Reading a nanobody interface on an EthD family reductase

The binder covers a patch of helices and adjoining loops on an EthD family reductase from a Dehalococcoidia bacterium, a surface mixing hydrophobic and charged side chains. All structures and outcomes here are computed predictions, not laboratory measurements.

Target sequence: MVDVPNRGGHRRGATMVKLISLVYRKRGVSDADFYGYWRDTHGPLVARTIPFAKRYVQNHPLQWTGFTYDADGIVEMWFDTEDHVRAYLEWRNTAGARDLKEDEDRFQDFRKTRRFVVREHQFETTGRPWNAGAGLPHGAG

Starting nanobody: DVQLQASGGGSVQAGGSLRLSCVASQNIIKFEGMGWYRQVPGSQRERVALIFGTFADYAGSVEGRFTISRDNAKNSIYLQMNNLKPEDSAVYYCRADSVDDYWGQGTQVTVSS

A model of the two together, with the target as the first chain:
């Protein structure tokens, strides 16, 4: 624990497992309604309802010229182990998940959802800055 | 139908311990998830602990202080509550999280400062 600041707190990066879900808007739901409901109503419900997850994050796509997005959003959930992910997915088939699944049906098409169970591998970006002594133009030094 | 009977509530001073019990009228092995919920008047019931298979999950406010356990031979789940705080005062309910939703009657826990 010499100069690694978060070595003892390896919650998301070292040994954790992530469930990534690609989410899709329900037919007939506008962009404003989908992203607003997802952030302001659905997100809090997820955070207080789902078991085993250590972190829950919604990724709302930014509009970028030339980018074509295959999904309307990406959900990330972090778990301690693969077995916790499995337990979470099985829990979704119980009455405990009823409110969550009913709320999902209000704004997303869950039948299209695609999932990945992944392990993160972190690399520090220690590459040279753009202007490390080169003559690149910039506003200030 | 499944009947769930919760017991073990009572009054205790802050820092004390209580153990809640929930006995089912049927074999609990068939329920993947069982849990404890609590409610103060005027609020929604909140999940305190879930046991699902061999895994336990806890609300952040009770993690490290409460332990859920399961004894299939006695058709029971338990909630060991240590280092109790006044904020833990509530009616506690047990629940079986199956396709059919089953709830027990509540047991009152009162923690005085």
């Amino acid at each position: 624990m010499v100069d690694v600041p978060n070595r003892g707190g390896h919650r998301r990066g070292a040994t954790m497992v992530k469930l990534i879900s690609l989410v899709y808007r329900k037919r007939g739901v506008s962009d404003a309604d989908f992203y607003g409901y997802w952030r302001d109503t659905h997100g809090p419900l997820v955070a207080r309802t789902i078991p085993f997850a250590k972190r829950y994050v919604q990724n709302h796509p930014l509009q970028w010229t030339g980018f074509t997005y295959d999904a309307d959003g990406i959900v990330e959930m972090w778990f301690d182990t693969e077995d916790h992910v499995r337990a979470y997915l099985e829990w979704r088939n119980t009455a405990g998940a009823r409110d969550l699944k009913e709320d999902e049906d209000r704004f997303q098409d869950f039948r299209k959802t695609r999932r990945f169970v992944v392990r993160e591998h972190q690399f520090e970006t220690t590459g040279r800055p753009w202007n490390a002594g080169a003559g690149l133009p910039h506003g200030a030094g | 139908d499944v009947q769930l009977q919760a017991s073990g509530g009572g009054s205790v001073q802050a820092g004390g311990s209580l153990r809640l019990s929930c006995v089912a009228s049927q074999n609990i092995i068939k329920f993947e998830g069982m849990g404890w919920y609590r409610q103060v008047p005027g609020s929604q019931r909140e999940r305190v602990a879930l046991i699902f298979g061999t895994f336990a999950d806890y609300a952040g406010s009770v993690e490290g202080r409460f332990t859920i356990s399961r004894d299939n031979a006695k058709n029971s789940i338990y909630l060991q509550m240590n280092n109790l705080k006044p904020e833990d005062s509530a009616v506690y309910y047990c629940r079986a999280d199956s396709v059919d939703d089953y709830w027990g009657q509540g047991t009152q826990v009162t923690v005085s400062s």

Numbering runs sequentially along each chain rather than following an antibody scheme. Edits are always in the binder, and each variant is built on and compared with the incumbent, the best design so far.

Q: What does p.Phe52Val/p.Thr54Ser in CDR2 do to the starting design?

A: It gives a large predicted gain and becomes the incumbent. Binder Val52 keeps the ring's contacts with target Phe52, Ala87 and Glu90 but gives up Trp91, which binder Leu50 now reaches. Binder Glu32 packs against target Glu90, no longer showing their like-charge conflict. Position 54 has no steady contact either way. A smaller hydrophobe may let its neighbours settle, though neither edit is isolated.

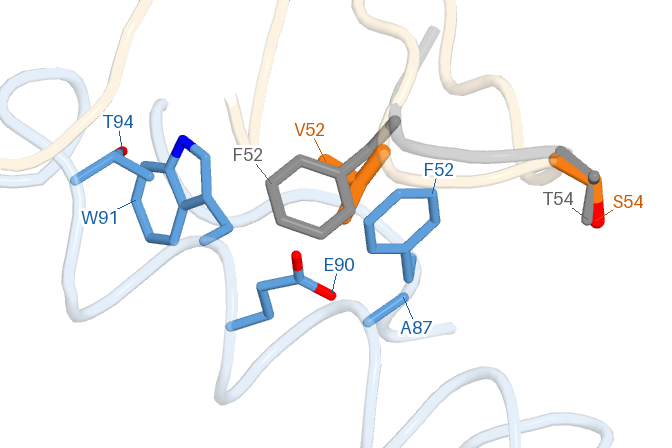
Edits p.Phe52Val/p.Thr54Ser near target Phe52, Ala87, Glu90 and Trp91, with old side chains gray, new ones orange and target residues blue. Only one of the repeated predictions is pictured each time, with dashes for its possible hydrogen bonds; the text follows the consensus of the predictions, so the two can differ.

Q: How does p.Phe55Ile/p.Asp57Ile/p.Asp97Ser fare?

A: It is far less likely to bind, by the model, and has no reliable pose. In the incumbent, binder Phe55 lies against target Phe52, Asp83, His84 and Ala87, while binder Asp97 touches target Thr94. Binder Asp57 hydrogen-bonds to the target's Phe52 backbone, a bond that an isoleucine side chain cannot supply.

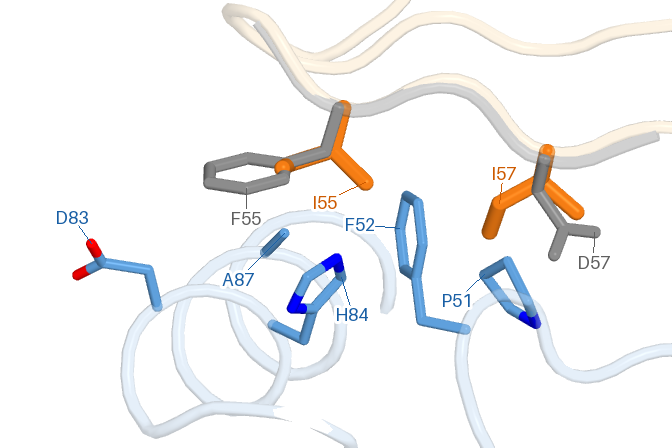
Edits p.Phe55Ile/p.Asp57Ile, overlaid on the incumbent's pose, near target Pro51, Phe52 and His84.

Q: What follows from p.Gly33Tyr/p.Asp101Pro?

A: A large predicted loss. In CDR1, Tyr33 adds packing on target Trp91 and Thr94, and binder Asp97 gains hydrogen bonds. However, Pro101 in CDR3 forfeits the salt bridge to target Arg98, and binder Glu32 and Leu50 lose target Glu90 and Trp91 respectively. The bulky tyrosine may displace its neighbours.

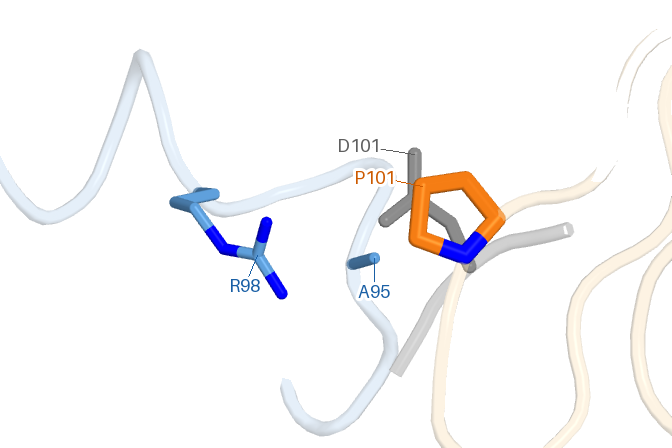
Edit p.Asp101Pro beside target Ala95 and Arg98.

Q: What about p.Phe55Tyr/p.Ala56Met/p.Ser98Asn?

A: It is predicted to bind much worse. Tyr55 keeps the ring's contacts and adds a hydrogen bond to target Asp83. Met56 still only grazes target Phe52, and Asn98 retains the backbone bond to target Ala95. Only binder Glu32's packing on target Glu90 disappears, so the contacts explain little.

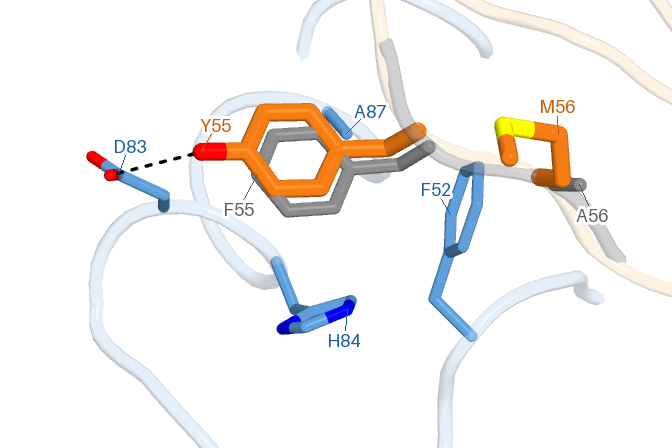
Edits p.Phe55Tyr/p.Ala56Met near target Phe52, Asp83, His84 and Ala87.

Q: How does p.Glu32Leu/p.Phe55Tyr/p.Ser98Arg compare?

A: The predicted loss is large, with no dependable pose to inspect. The edits replace binder residues touching target Glu90, the Phe52 patch and the Ala95 backbone. Tyr55 recurs from the previous variant, making it a suspect without proving it responsible.

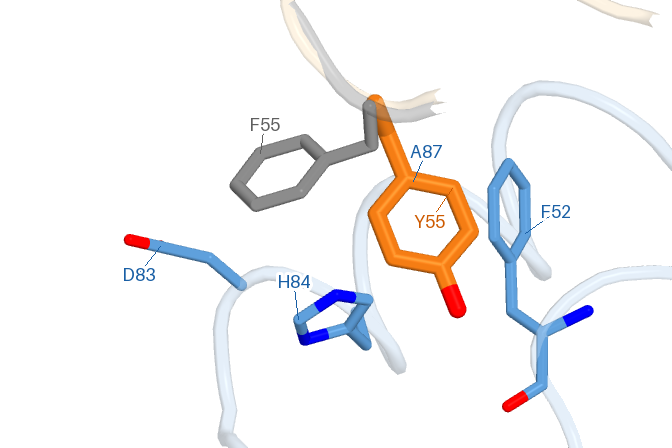
Edit p.Phe55Tyr, overlaid on the incumbent's pose, near target Phe52, Asp83 and His84.

Q: What is the effect of p.Glu32Pro/p.Gly53Arg?

A: This variant is predicted to bind better and becomes the incumbent. Pro32 keeps the contact with target Glu90 and adds Thr94. Arg53 forms a salt bridge with target Glu90, where glycine made no steady contact. Removing one negative charge and adding a positive one plausibly suits this acidic spot.

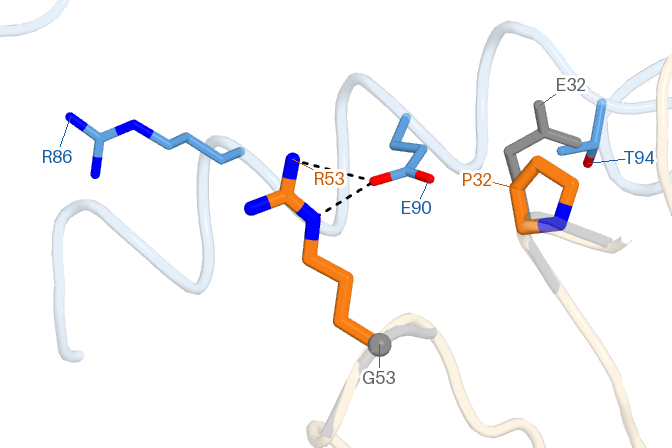
Edits p.Glu32Pro/p.Gly53Arg near target Arg86, Glu90 and Thr94.

Q: Where does p.Gly33Asp/p.Arg95Pro lead?

A: To a large predicted loss and an uncertain pose. Binder Gly33 grazes target Thr94, while binder Arg95 hydrogen-bonds to the target's Ala95 backbone despite sitting near the like charge of target Arg98. Aspartate may be hard to accommodate at 33, or proline may distort the base of CDR3.

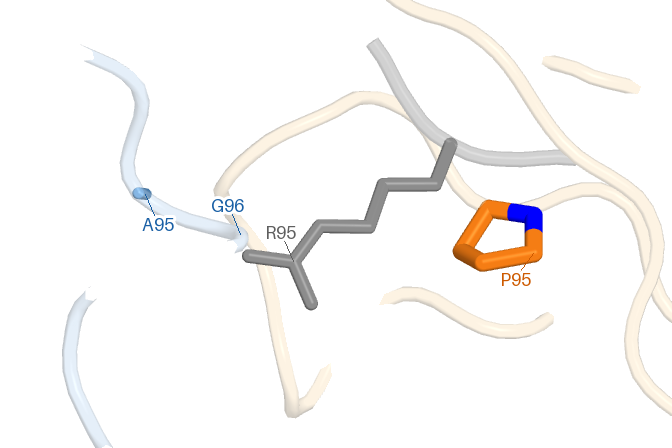
Edit p.Arg95Pro beside target Ala95 and Gly96.

Q: What happens with p.Phe55Trp/p.Asp57Asn?

A: It is less likely to bind, by the model. Trp55 reaches the same target residues as phenylalanine, despite its extra bulk. Asn57 still rests on target Pro51 and Phe52 but loses the hydrogen bond to the latter's backbone, a plausible cost.

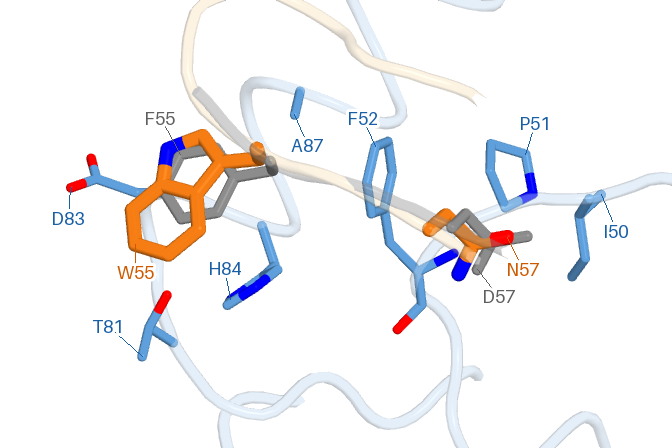
Edits p.Phe55Trp/p.Asp57Asn near target Pro51, Phe52, His84 and Ala87.

Q: How does p.Leu50Phe/p.Arg95Val/p.Ser98Tyr perform?

A: It is predicted to bind far worse. In CDR2, Phe50 holds target Trp91 but loses Pro51. Val95 sheds both arginine's hydrogen bond and its charge conflict, leaving no steady contact. Tyr98 merely keeps the backbone bond to target Ala95. Neither new ring appears to buy extra packing.

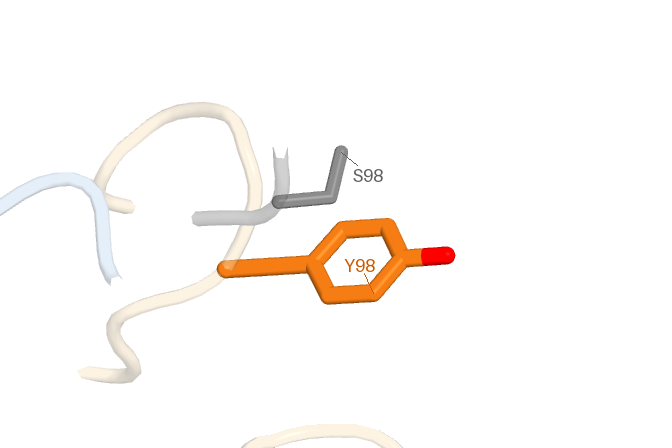
Edit p.Ser98Tyr, with no target residue close enough to be drawn.

Q: What comes of p.Asp57Glu/p.Ser98Arg?

A: Predicted binding is about unchanged, so the incumbent stays. Glu57 preserves aspartate's packing and its bond to the target's Phe52 backbone, suggesting that either acid serves. Binder Arg98 retains the bond to target Ala95, which uses only backbone atoms. Binder Val52 trades target Glu90 for Trp91.

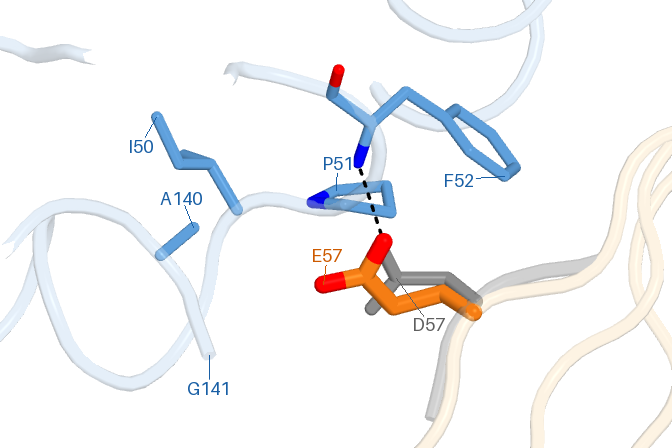
Edit p.Asp57Glu near target Ile50, Pro51 and Phe52.

Q: What does p.Arg53Asp/p.Phe55Thr/p.Asp57Ile do?

A: The model makes it much less likely to bind and finds no trustworthy pose. Asp53 puts an acid in place of target Glu90's salt-bridge partner, Thr55 brings a hydroxyl to a largely hydrophobic contact, and Ile57 removes the carboxylate that bonds to the target backbone. Any could contribute.

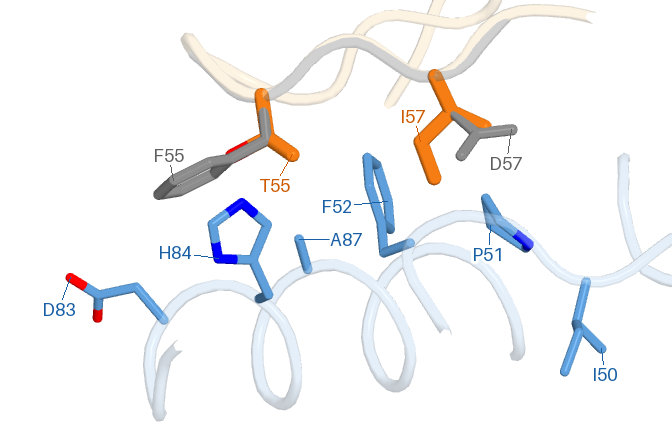
Edits p.Asp57Ile/p.Phe55Thr, overlaid on the incumbent's pose, near target Pro51, Phe52 and His84.

Q: And p.Val52Arg/p.Phe55Thr?

A: The result is a large predicted loss, again without a settled pose. Both original side chains pack against target Phe52 and Ala87. A long, charged arginine and a polar threonine probably suit that nonpolar surface poorly, even with target Glu90 nearby.

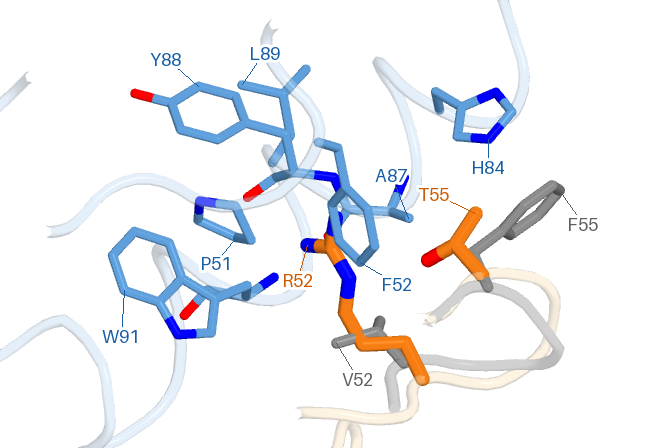
Edits p.Val52Arg/p.Phe55Thr, overlaid on the incumbent's pose, near target Phe52, Ala87 and Trp91.

Q: How does p.Pro32Arg/p.Arg95Val turn out?

A: It is predicted to bind much worse. Arg32 keeps proline's contact with target Thr94 and forms a salt bridge to Glu90, while Val95 again loses touch with the target. Both variants carrying Val95 fare badly, but the added salt bridge cannot be judged separately.

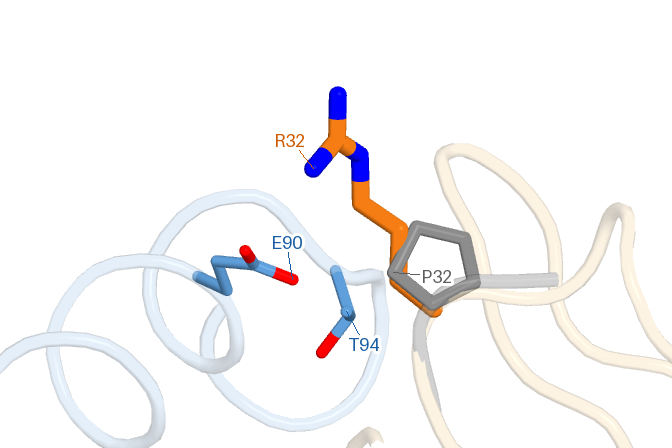
Edit p.Pro32Arg beside target Glu90 and Thr94.

Q: What results from p.Ala56Thr/p.Val99Asp/p.Asp101Gly?

A: There is no real predicted change, and the incumbent stands. Positions 56 and 99 remain marginal contacts, while Gly101 loses the salt bridge to target Arg98. Binder Arg95 loses its hydrogen bond, and binder Asp97 shifts from target Thr94 to Ala95. These polar links seem dispensable here, so the missing bridge alone is unlikely to explain the Pro101 variant.

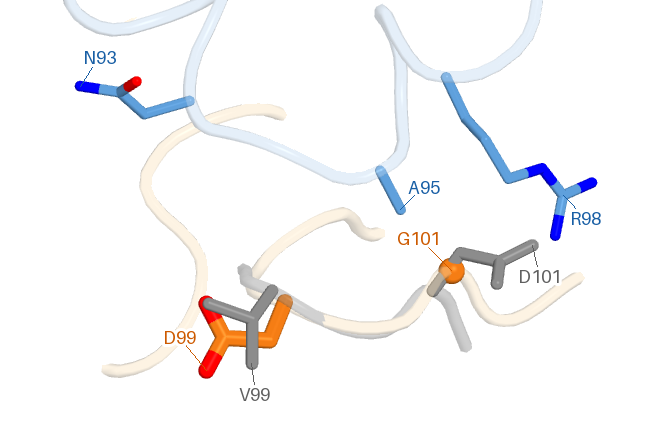
Edits p.Val99Asp/p.Asp101Gly near target Asn93, Ala95 and Arg98.

Q: How does p.Gly33Ala/p.Phe55Val/p.Ala56Pro compare?

A: It is more likely to bind, by the model, and becomes the incumbent. Val55 keeps target Phe52, His84 and Ala87 but releases Asp83, and binder Leu50 gains target Phe52. Ala33 and Pro56 touch the target only lightly. Binder Arg95's hydrogen bond and Asp97's contact with target Thr94 vanish. Compact packing and a stiffer CDR2 may help, although the credit cannot be divided.

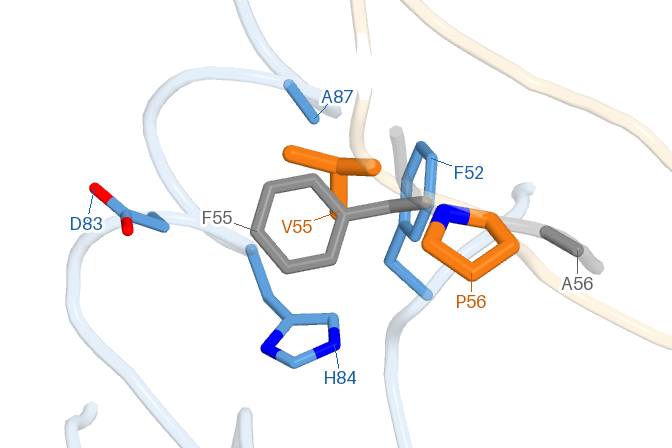
Edits p.Phe55Val/p.Ala56Pro near target Phe52, Asp83, His84 and Ala87.

Q: What is the effect of p.Leu50Phe/p.Pro56Ala/p.Asp100Trp?

A: A large predicted loss. Phe50 keeps leucine's partners, target Pro51, Phe52 and Trp91, and binder Arg47 and Val55 even gain contacts. Ala56 remains peripheral, and Trp100 brushes target Ala95 but no longer Arg98. The contacts leave the loss unexplained; crowding by Phe50 or a more flexible CDR2 are possibilities.

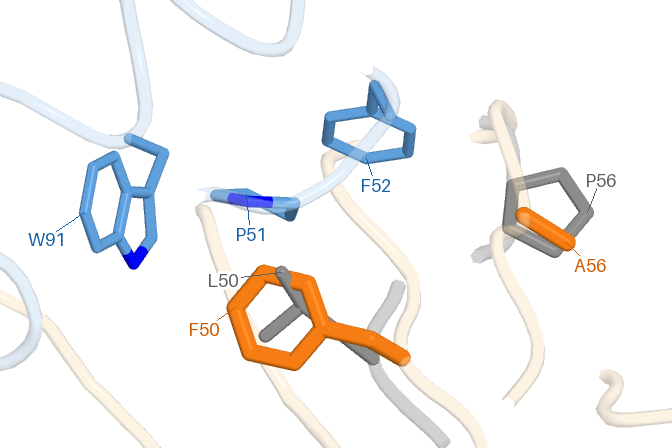
Edits p.Leu50Phe/p.Pro56Ala near target Pro51, Phe52 and Trp91.

The best design overall therefore carries p.Glu32Pro/p.Gly33Ala/p.Phe52Val/p.Gly53Arg/p.Thr54Ser/p.Phe55Val/p.Ala56Pro. It is predicted to bind far better than the start, with a confidently modelled interface.

Final nanobody: DVQLQASGGGSVQAGGSLRLSCVASQNIIKFPAMGWYRQVPGSQRERVALIVRSVPDYAGSVEGRFTISRDNAKNSIYLQMNNLKPEDSAVYYCRADSVDDYWGQGTQVTVSS

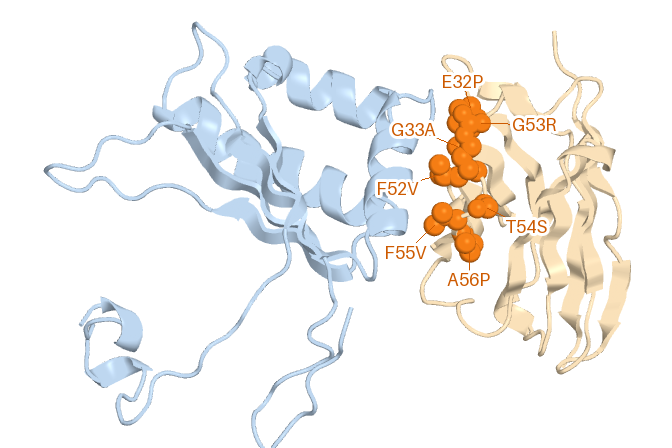
The final complex, with the target pale blue, the binder pale orange and side chains that differ from the start as orange spheres.

The predictions favor modest aliphatic side chains, binder Leu50, Val52 and Val55, over the patch formed by target Pro51, Phe52, Ala87 and Trp91. They favor an acid at binder 57 for the target's Phe52 backbone, and Pro32 with Arg53 around target Glu90. A small residue at binder 33 and proline at 56 accompany the best result. Framework Arg47 bonds to the target's Thr49 backbone, and CDR3 holds the target's Ala95 backbone through position 98, while binder Asp101's salt bridge looks optional.

Since edits always come in groups, the cautions are inferences: avoid larger rings at binder 33, 50 and 55, charge at 33 or 52, threonine at 55, loss of the acid at 57, and replacement of Arg95. Extra contacts alone do not ensure a predicted gain.